# Substitutions in a nanobody against an ACT domain-containing protein

Target, the ACT domain-containing protein of *Parapontixanthobacter aurantiacus*: MIAEMAPVLSRTHYVFAETKDDRLLTRAFDQAFAVIREDEATTLVLPIVGAGKLGIDTKELVEFARIILSVHSDLEGVGLTAAVSTELARCGIACNVIAASRHDHIFVPACAAEEAVERLEQLAKDWGRD

Starting nanobody, numbered sequentially along the chain: QVQLQESGGGLVQAGGSLRLSCAASGRTKHFPLMGWFRKAPGKEREFVAAINYNGDKTYYADSVKGRFAFSRDNAKNTVYLQMNSLKPEDTAVYYCVAIRGGYKYSTREEDYNYWGQGTQVTVSS

The predicted pose of the binder on its target:
């Protein structure tokens, strides 16, 4: 059980870009990690290189790292998001969790990525020892 | 608890220089963006400058561009605002600010989660 939540740090950095431009949304679809539509605007979660190719000015945007969580059991998924978010909050690391069908994806500011991975690896060890 | 501690304010003659420092302490020291706002008497707080974590992206209000230089020392968890060619209109309380979880740099004060107590800069004629 020690490796059941095995955090993997993606080498890609991401930005969260906001837009109301439907033509940009169409062009971004194949590159976007996620598209989140809100009443005020749409958020595009994009690799930073891909955002640049779309003409998005990334100079003003915070860079995020993505940590991919591997899980082997549906029984452990019930509390996983809460445990991860709580641990990162204890460390003072902001996170955004996108729970997909196969994995949870944890976005943290790139400057906190190494610490975040270390803390999640320790959480996985502690979880498995129970 | 996060604390931002400013230092380096004071009285200086027009044309002179000051260097402000802001040291961050506490559990949340990984700030993707840090910055400065200022509040002059009779004016609203205004954005002065921001810097990213790596120190390679800096942003300035038009009123200070070319005169102020923002830098960061992550080993000391400290940022520095070098203020040159100071003018009487630069007189203000200067606040160190930080964003823990924002998505972009912002000139709006409501987007910054952490604020220092402020340091007074007074520029005499």
């Amino acid at each position: 059980m020690i490796a059941e939540m095995a955090p993997v740090l993606s080498r890609t950095h991401y930005v969260f870009a906001e837009t109301k431009d439907d033509r940009l949304l169409t062009r971004a679809f194949d590159q976007a990690f996620a598209v989140i539509r809100e009443d005020e605007a749409t958020t595009l979660v994009l690799p930073i290189v891909g955002a640049g190719k779309l003409g998005i000015d990334t100079k003003e945007l915070v860079e995020f790292a993505r940590i991919i969580l591997s899980v082997h059991s549906d029984l452990e998924g019930v509390g996983l998001t809460a445990a991860v978010s709580t641990e990162l909050a204890r460390c003072g690391i902001a996170c955004n969790v996108i729970a997909a069908s196969r994995h949870d994806h944890i976005f943290v500011p790139a400057c906190a990525a190494e610490e975040a991975v270390e803390r999640l690896e320790q959480l996985a060890k502690d979880w498995g020892r129970d | 608890q996060v604390q931002l501690q400013e230092s380096g304010g004071g009285l200086v003659q027009a044309g002179g220089s000051l260097r402000l420092s802001c040291a961050a302490s506490g559990r949340t020291k990984h700030f993707p963006l840090m910055g400065w706002f200022r509040k002059a008497p009779g004016k609203e707080r205004e954005f002065v400058a921001a810097i990213n974590y790596n120190g390679d992206k800096t942003y300035y209000a038009d009123s200070v561009k070319g005169r102020f230089a923002f830098s960061r020392d992550n080993a000391k968890n400290t940022v520095y605002l070098q203020m040159n060619s100071l003018k009487p209109e630069d007189t203000a309380v200067y606040y160190c600010v930080a964003i823990r979880g924002g998505y972009k740099y912002s000139t709006r004060e409501e987007d910054y989660n952490y604020w220092g107590q402020g340091t007074q800069v007074t520029v005499s004629s």

Every structure and effect reported here is a computed prediction, not a measurement.

## 1. G102->H

Binder G102, in CDR3, only grazes target V62 and F64. As a result of G102->H, predicted affinity falls. The mutant has no reliable pose, so contacts cannot explain the loss, though the loop may need glycine's small size or flexibility. The starting design remains the template.

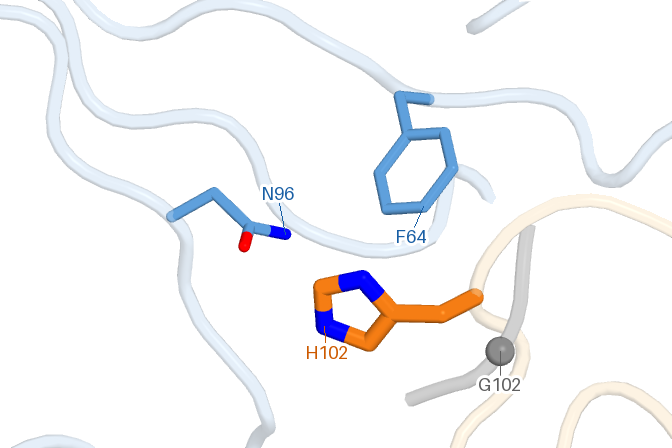
G102->H near target F64 and N96, with the old residue in gray, the new one in orange and target residues in blue. Here and below, any dashes link polar atoms that lie close in one sampled model; only those that persist from model to model count as bonds in the text.

## 2. Y105->V

Binder Y105, in CDR3, rests against target E60, and their backbones share a hydrogen bond. Modelled against the target, Y105->V gives a large gain in affinity. Valine keeps both contacts, and binder P32 now reaches target C111. A compact, beta-branched residue may favor the extended backbone that pairs with E60. This mutant becomes the template.

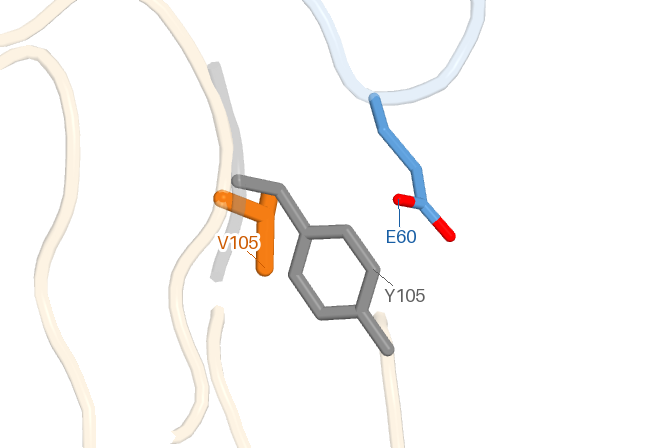
Y105->V beside target E60.

## 3. Y103->F

Binder Y103, in CDR3, sits against target F16, F64 and N96, hydrogen-bonds to N96 and pairs backbones with V62. The Y103->F mutant shows improved predicted binding. Of these contacts, only the N96 hydrogen bond goes, while binder K57 gains a salt bridge to target E63. This largely aromatic site seems to suit a ring with no hydroxyl to bury. F103 joins V105 in the template.

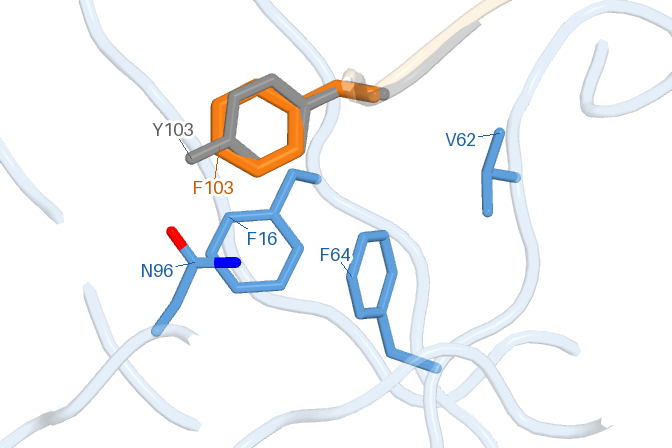
Y103->F among target F16, V62, F64 and N96.

## 4. L33->Q

Binder L33, in CDR1, lies against target V62. Compared with the template, L33->Q is predicted to reduce affinity sharply. Glutamine hardly reaches V62, and the salt bridges from binder R27 to target E115 and binder K57 to target E63 disappear. A polar amide is probably a poor cover for the hydrophobic valine. L33 stays.

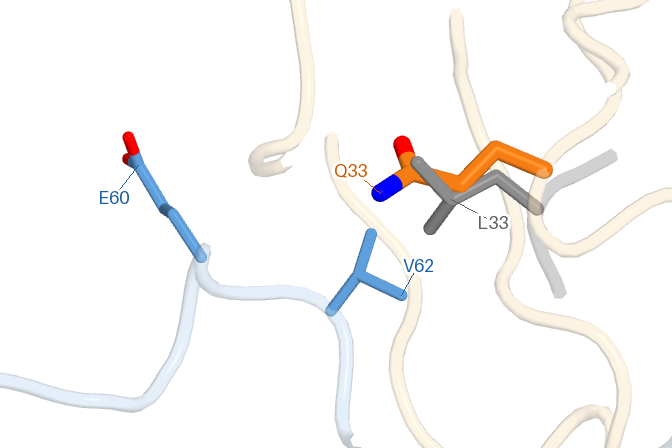
L33->Q with target E60 and V62.

## 5. G102->M

Binder G102 makes only glancing contact with target V62 and F64. In the computation, G102->M weakens binding greatly. Methionine engages those residues no better, so its contacts offer no explanation. Together with the histidine result, this suggests that the loop's shape depends on glycine, which is kept.

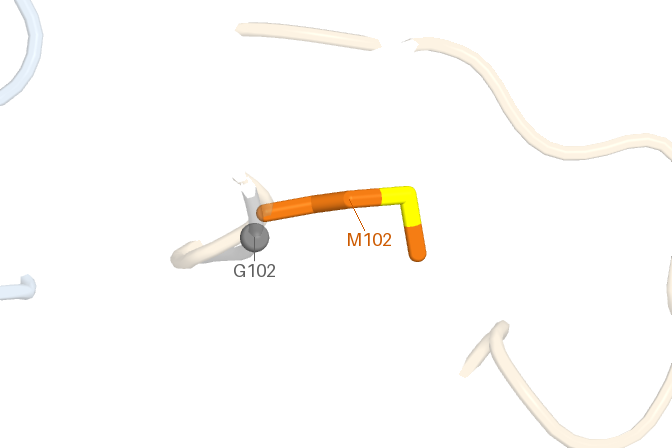
G102->M, with no target residue near enough to draw.

## 6. V105->L

Binder V105 touches target E60 and pairs with its backbone. With V105->L, predicted binding suffers badly. Leucine retains both contacts and binder K29 gains a salt bridge to target E115, but binder K57 loses its bridge and binder Y59 leaves target E60. Hydrophobicity alone appears insufficient, and valine's branching next to the backbone may be what matters. V105 stays.

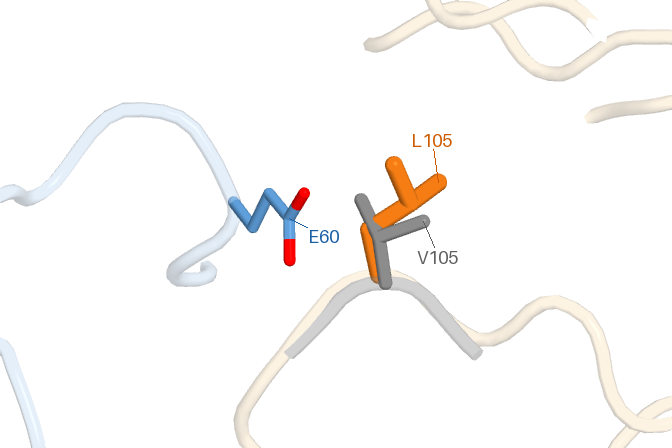
V105->L beside target E60.

## 7. H30->Y

Binder H30, in CDR1, touches target G92 and I93 and hydrogen-bonds to E115 and the C91 backbone. As a result of H30->Y, modelled affinity drops. Tyrosine keeps I93 and the E115 bond and lies against C111, A112 and E115, but gives up C91 and G92. Binder R27 loses its salt bridge, and binder R100 its hydrogen bond to target G92. The larger ring may unsettle its neighbors. The template is unchanged.

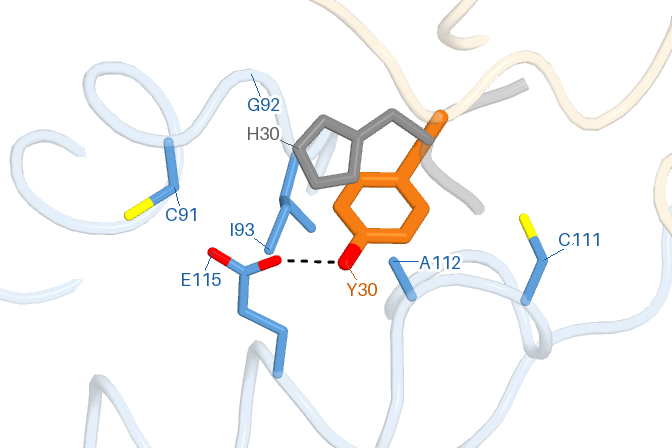
H30->Y among target C91, G92, I93, C111, A112 and E115.

## 8. L33->F

Binder L33 provides an aliphatic contact with target V62. Mutant L33->F, modelled against the target, shows a loss in affinity. Phenylalanine still meets V62, but binder P32 leaves target C111 and binder K57 loses its salt bridge. Since glutamine also falls short, the position seems to need both leucine's hydrophobicity and its shape. Leucine is retained.

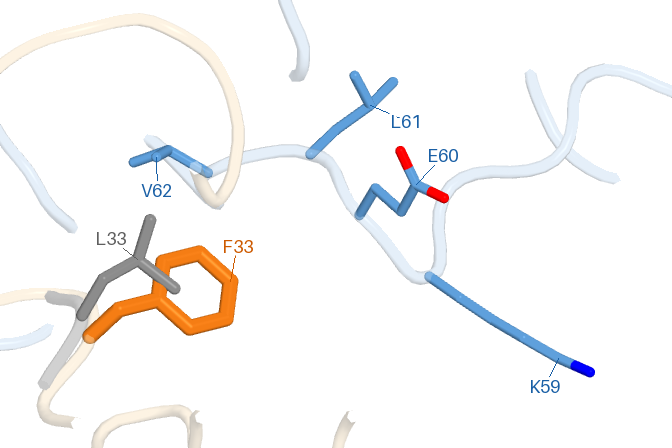
L33->F near target K59, E60, L61 and V62.

## 9. R100->Q

Binder R100, in CDR3, leans on target G92 and hydrogen-bonds to its backbone. The R100->Q mutant shows reduced predicted binding. Glutamine preserves both contacts, yet binder H30 shifts from target C91 and I93 toward C111 and A112, and binder R27 loses its salt bridge. The cost may therefore be indirect, through the seating of CDR1. R100 stays.

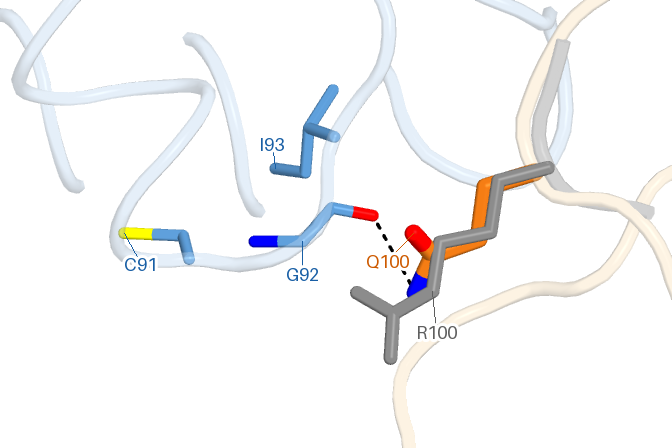
R100->Q beside target C91, G92 and I93.

## 10. N113->D

Binder N113, in CDR3, has no persistent contact with the target. Relative to the template, N113->D is predicted to reduce affinity. Aspartate makes none either, but binder R27 loses its bridge and binder H30 releases target C91 and I93. The added negative charge may disturb how the loops sit together. The substitution is dropped.

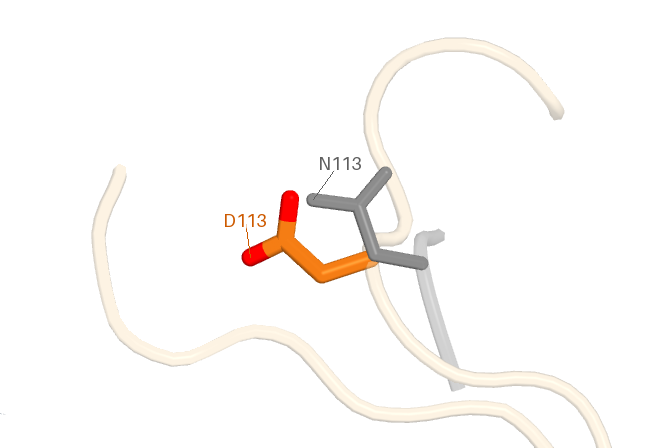
N113->D, with no target residue within drawing range.

## 11. H30->M

Binder H30 links target C91, G92, I93 and E115. In the model, H30->M weakens binding. Methionine touches only target C111, and both hydrogen bonds are gone. Taken with tyrosine, this suggests that a compact polar ring is best placed to satisfy the C91 backbone and E115 together. The template keeps H30.

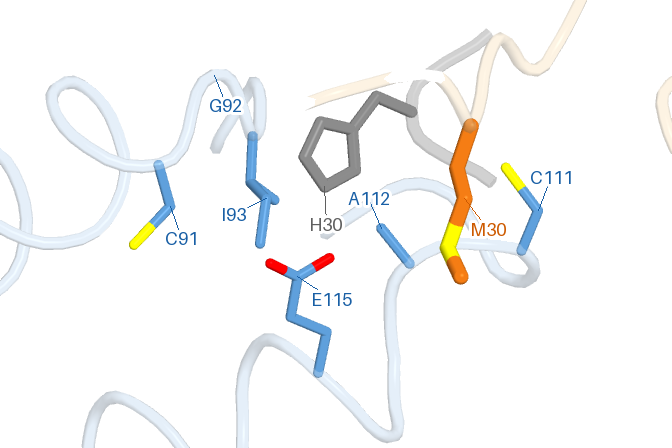
H30->M among target C91, G92, I93, C111, A112 and E115.

## 12. T58->F

Binder T58, in CDR2, makes no lasting contact with the target. With T58->F, predicted binding is essentially unaffected. Phenylalanine also finds no steady partner, so its bulk probably lies outside the interface. The template keeps threonine.

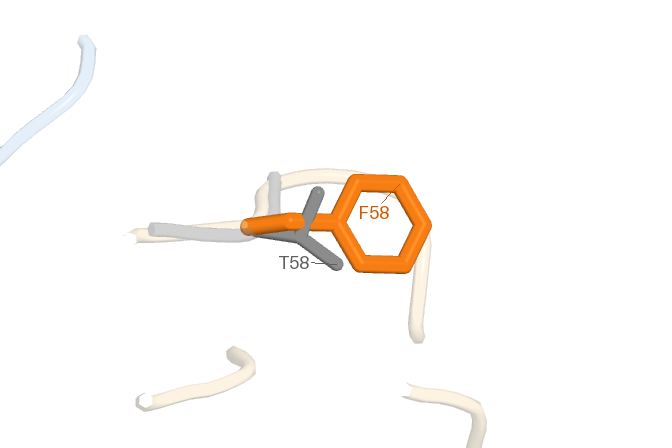
T58->F, with no target residue close enough to show.

## 13. V105->H

Binder V105 sits backbone to backbone with target E60. As a result of V105->H, predicted affinity falls steeply. Histidine keeps the E60 contacts, touches target L61 and V62 and hydrogen-bonds to the L61 backbone. However, binder R27 loses its bridge and binder H30 moves off target C91 and I93. Like tyrosine and leucine, histidine is larger than valine and lacks its beta branch, which may outweigh the added contacts. Valine remains.

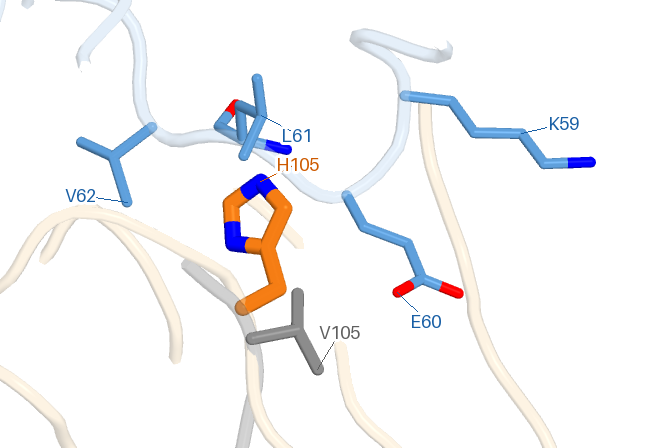
V105->H alongside target K59, E60, L61 and V62.

## 14. F103->W

Binder F103 nestles among target F16, F64 and N96 and bonds to the V62 backbone. Modelled against the target, F103->W loses affinity. Tryptophan keeps the aromatic partners and the backbone bond but trades N96 for target T43, while binder K29 gains a salt bridge to target E115. The site seems sized for phenylalanine, the smallest ring tried here, and the template retains it.

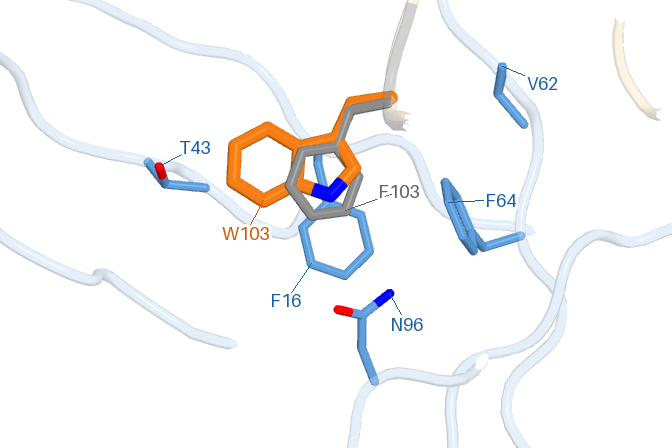
F103->W among target F16, T43, V62, F64 and N96.

## 15. Y59->D

Binder Y59, in CDR2, lies along target K59 and E60 and hydrogen-bonds to that lysine's backbone. The Y59->D mutant shows greatly reduced predicted binding. Aspartate holds no stable contact, binder R27 loses its bridge, and binder H30 slides toward target C111 and A112. Aspartate is probably too short to replace the ring and may be repelled by E60. Y59 stays.

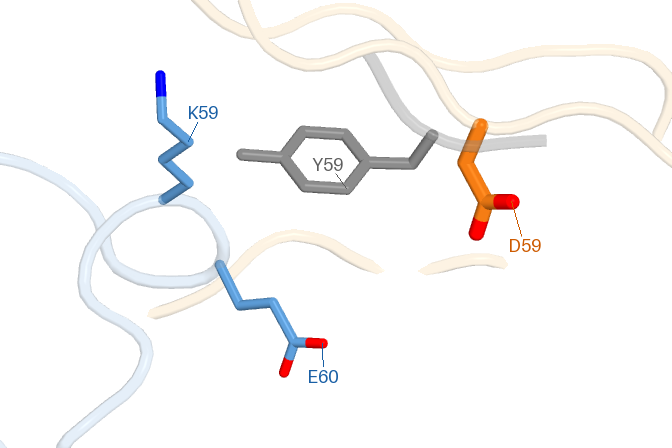
Binder Y59->D beside target K59 and E60.

## 16. F31->R

Binder F31, in CDR1, only brushes target C111. Compared with the template, F31->R is predicted to reduce affinity severely. No dependable pose emerges, so the contacts leave the cause open. Phenylalanine may support CDR1 from within, a role that charged arginine would fill poorly. The substitution is not carried forward.

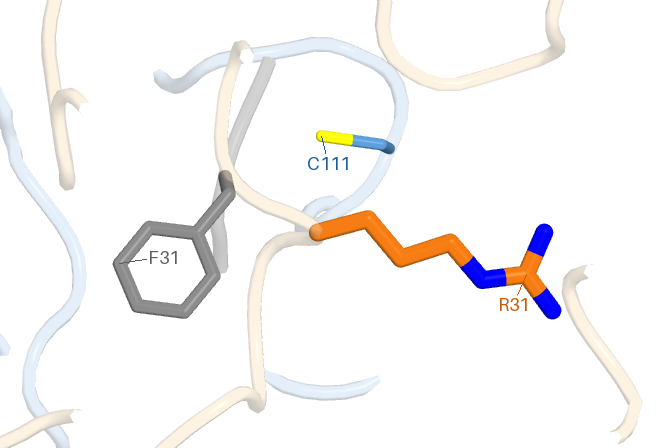
F31->R near target C111, with the mutant laid onto the template's pose.

## Final design

The best design is mutant 3, which carries Y105->V and Y103->F: QVQLQESGGGLVQAGGSLRLSCAASGRTKHFPLMGWFRKAPGKEREFVAAINYNGDKTYYADSVKGRFAFSRDNAKNTVYLQMNSLKPEDTAVYYCVAIRGGFKVSTREEDYNYWGQGTQVTVSS

It is predicted to bind far better than the starting nanobody, with moderate confidence in the modelled interface.

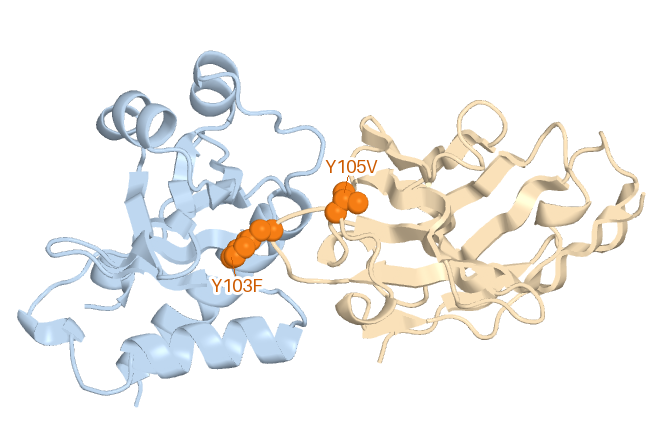
The final complex, with the target in pale blue, the binder in pale orange and the side chains from Y103->F and Y105->V as orange spheres.

## What this target wants from a binder

The predictions favor a CDR3 that pairs its backbone with target E60 and V62. Among the residues tried, that stretch does best with glycine at 102, compact valine at 105, and phenylalanine at 103 against target F16, F64 and N96. Around the same target loop, they favor an aliphatic leucine at binder 33 and a tyrosine at binder 59, accompanied by binder K57 bridging to target E63 and binder K104 resting on target L61.

At the patch formed by target C91, G92, I93 and E115, the predictions prefer a small hydrogen-bonding ring at binder 30 and arginine at binder 100. The salt bridge from binder R27 to target E115 is often missing in mutants predicted to be weaker, although no substitution tests it directly.

The models disfavor larger side chains at binder 102, 103 and 105, glutamine or phenylalanine at 33, aspartate at 59 or 113, and arginine at 31. Added contacts do not ensure better predicted binding, and residues that scarcely meet the target can still matter, probably by holding the loops in shape.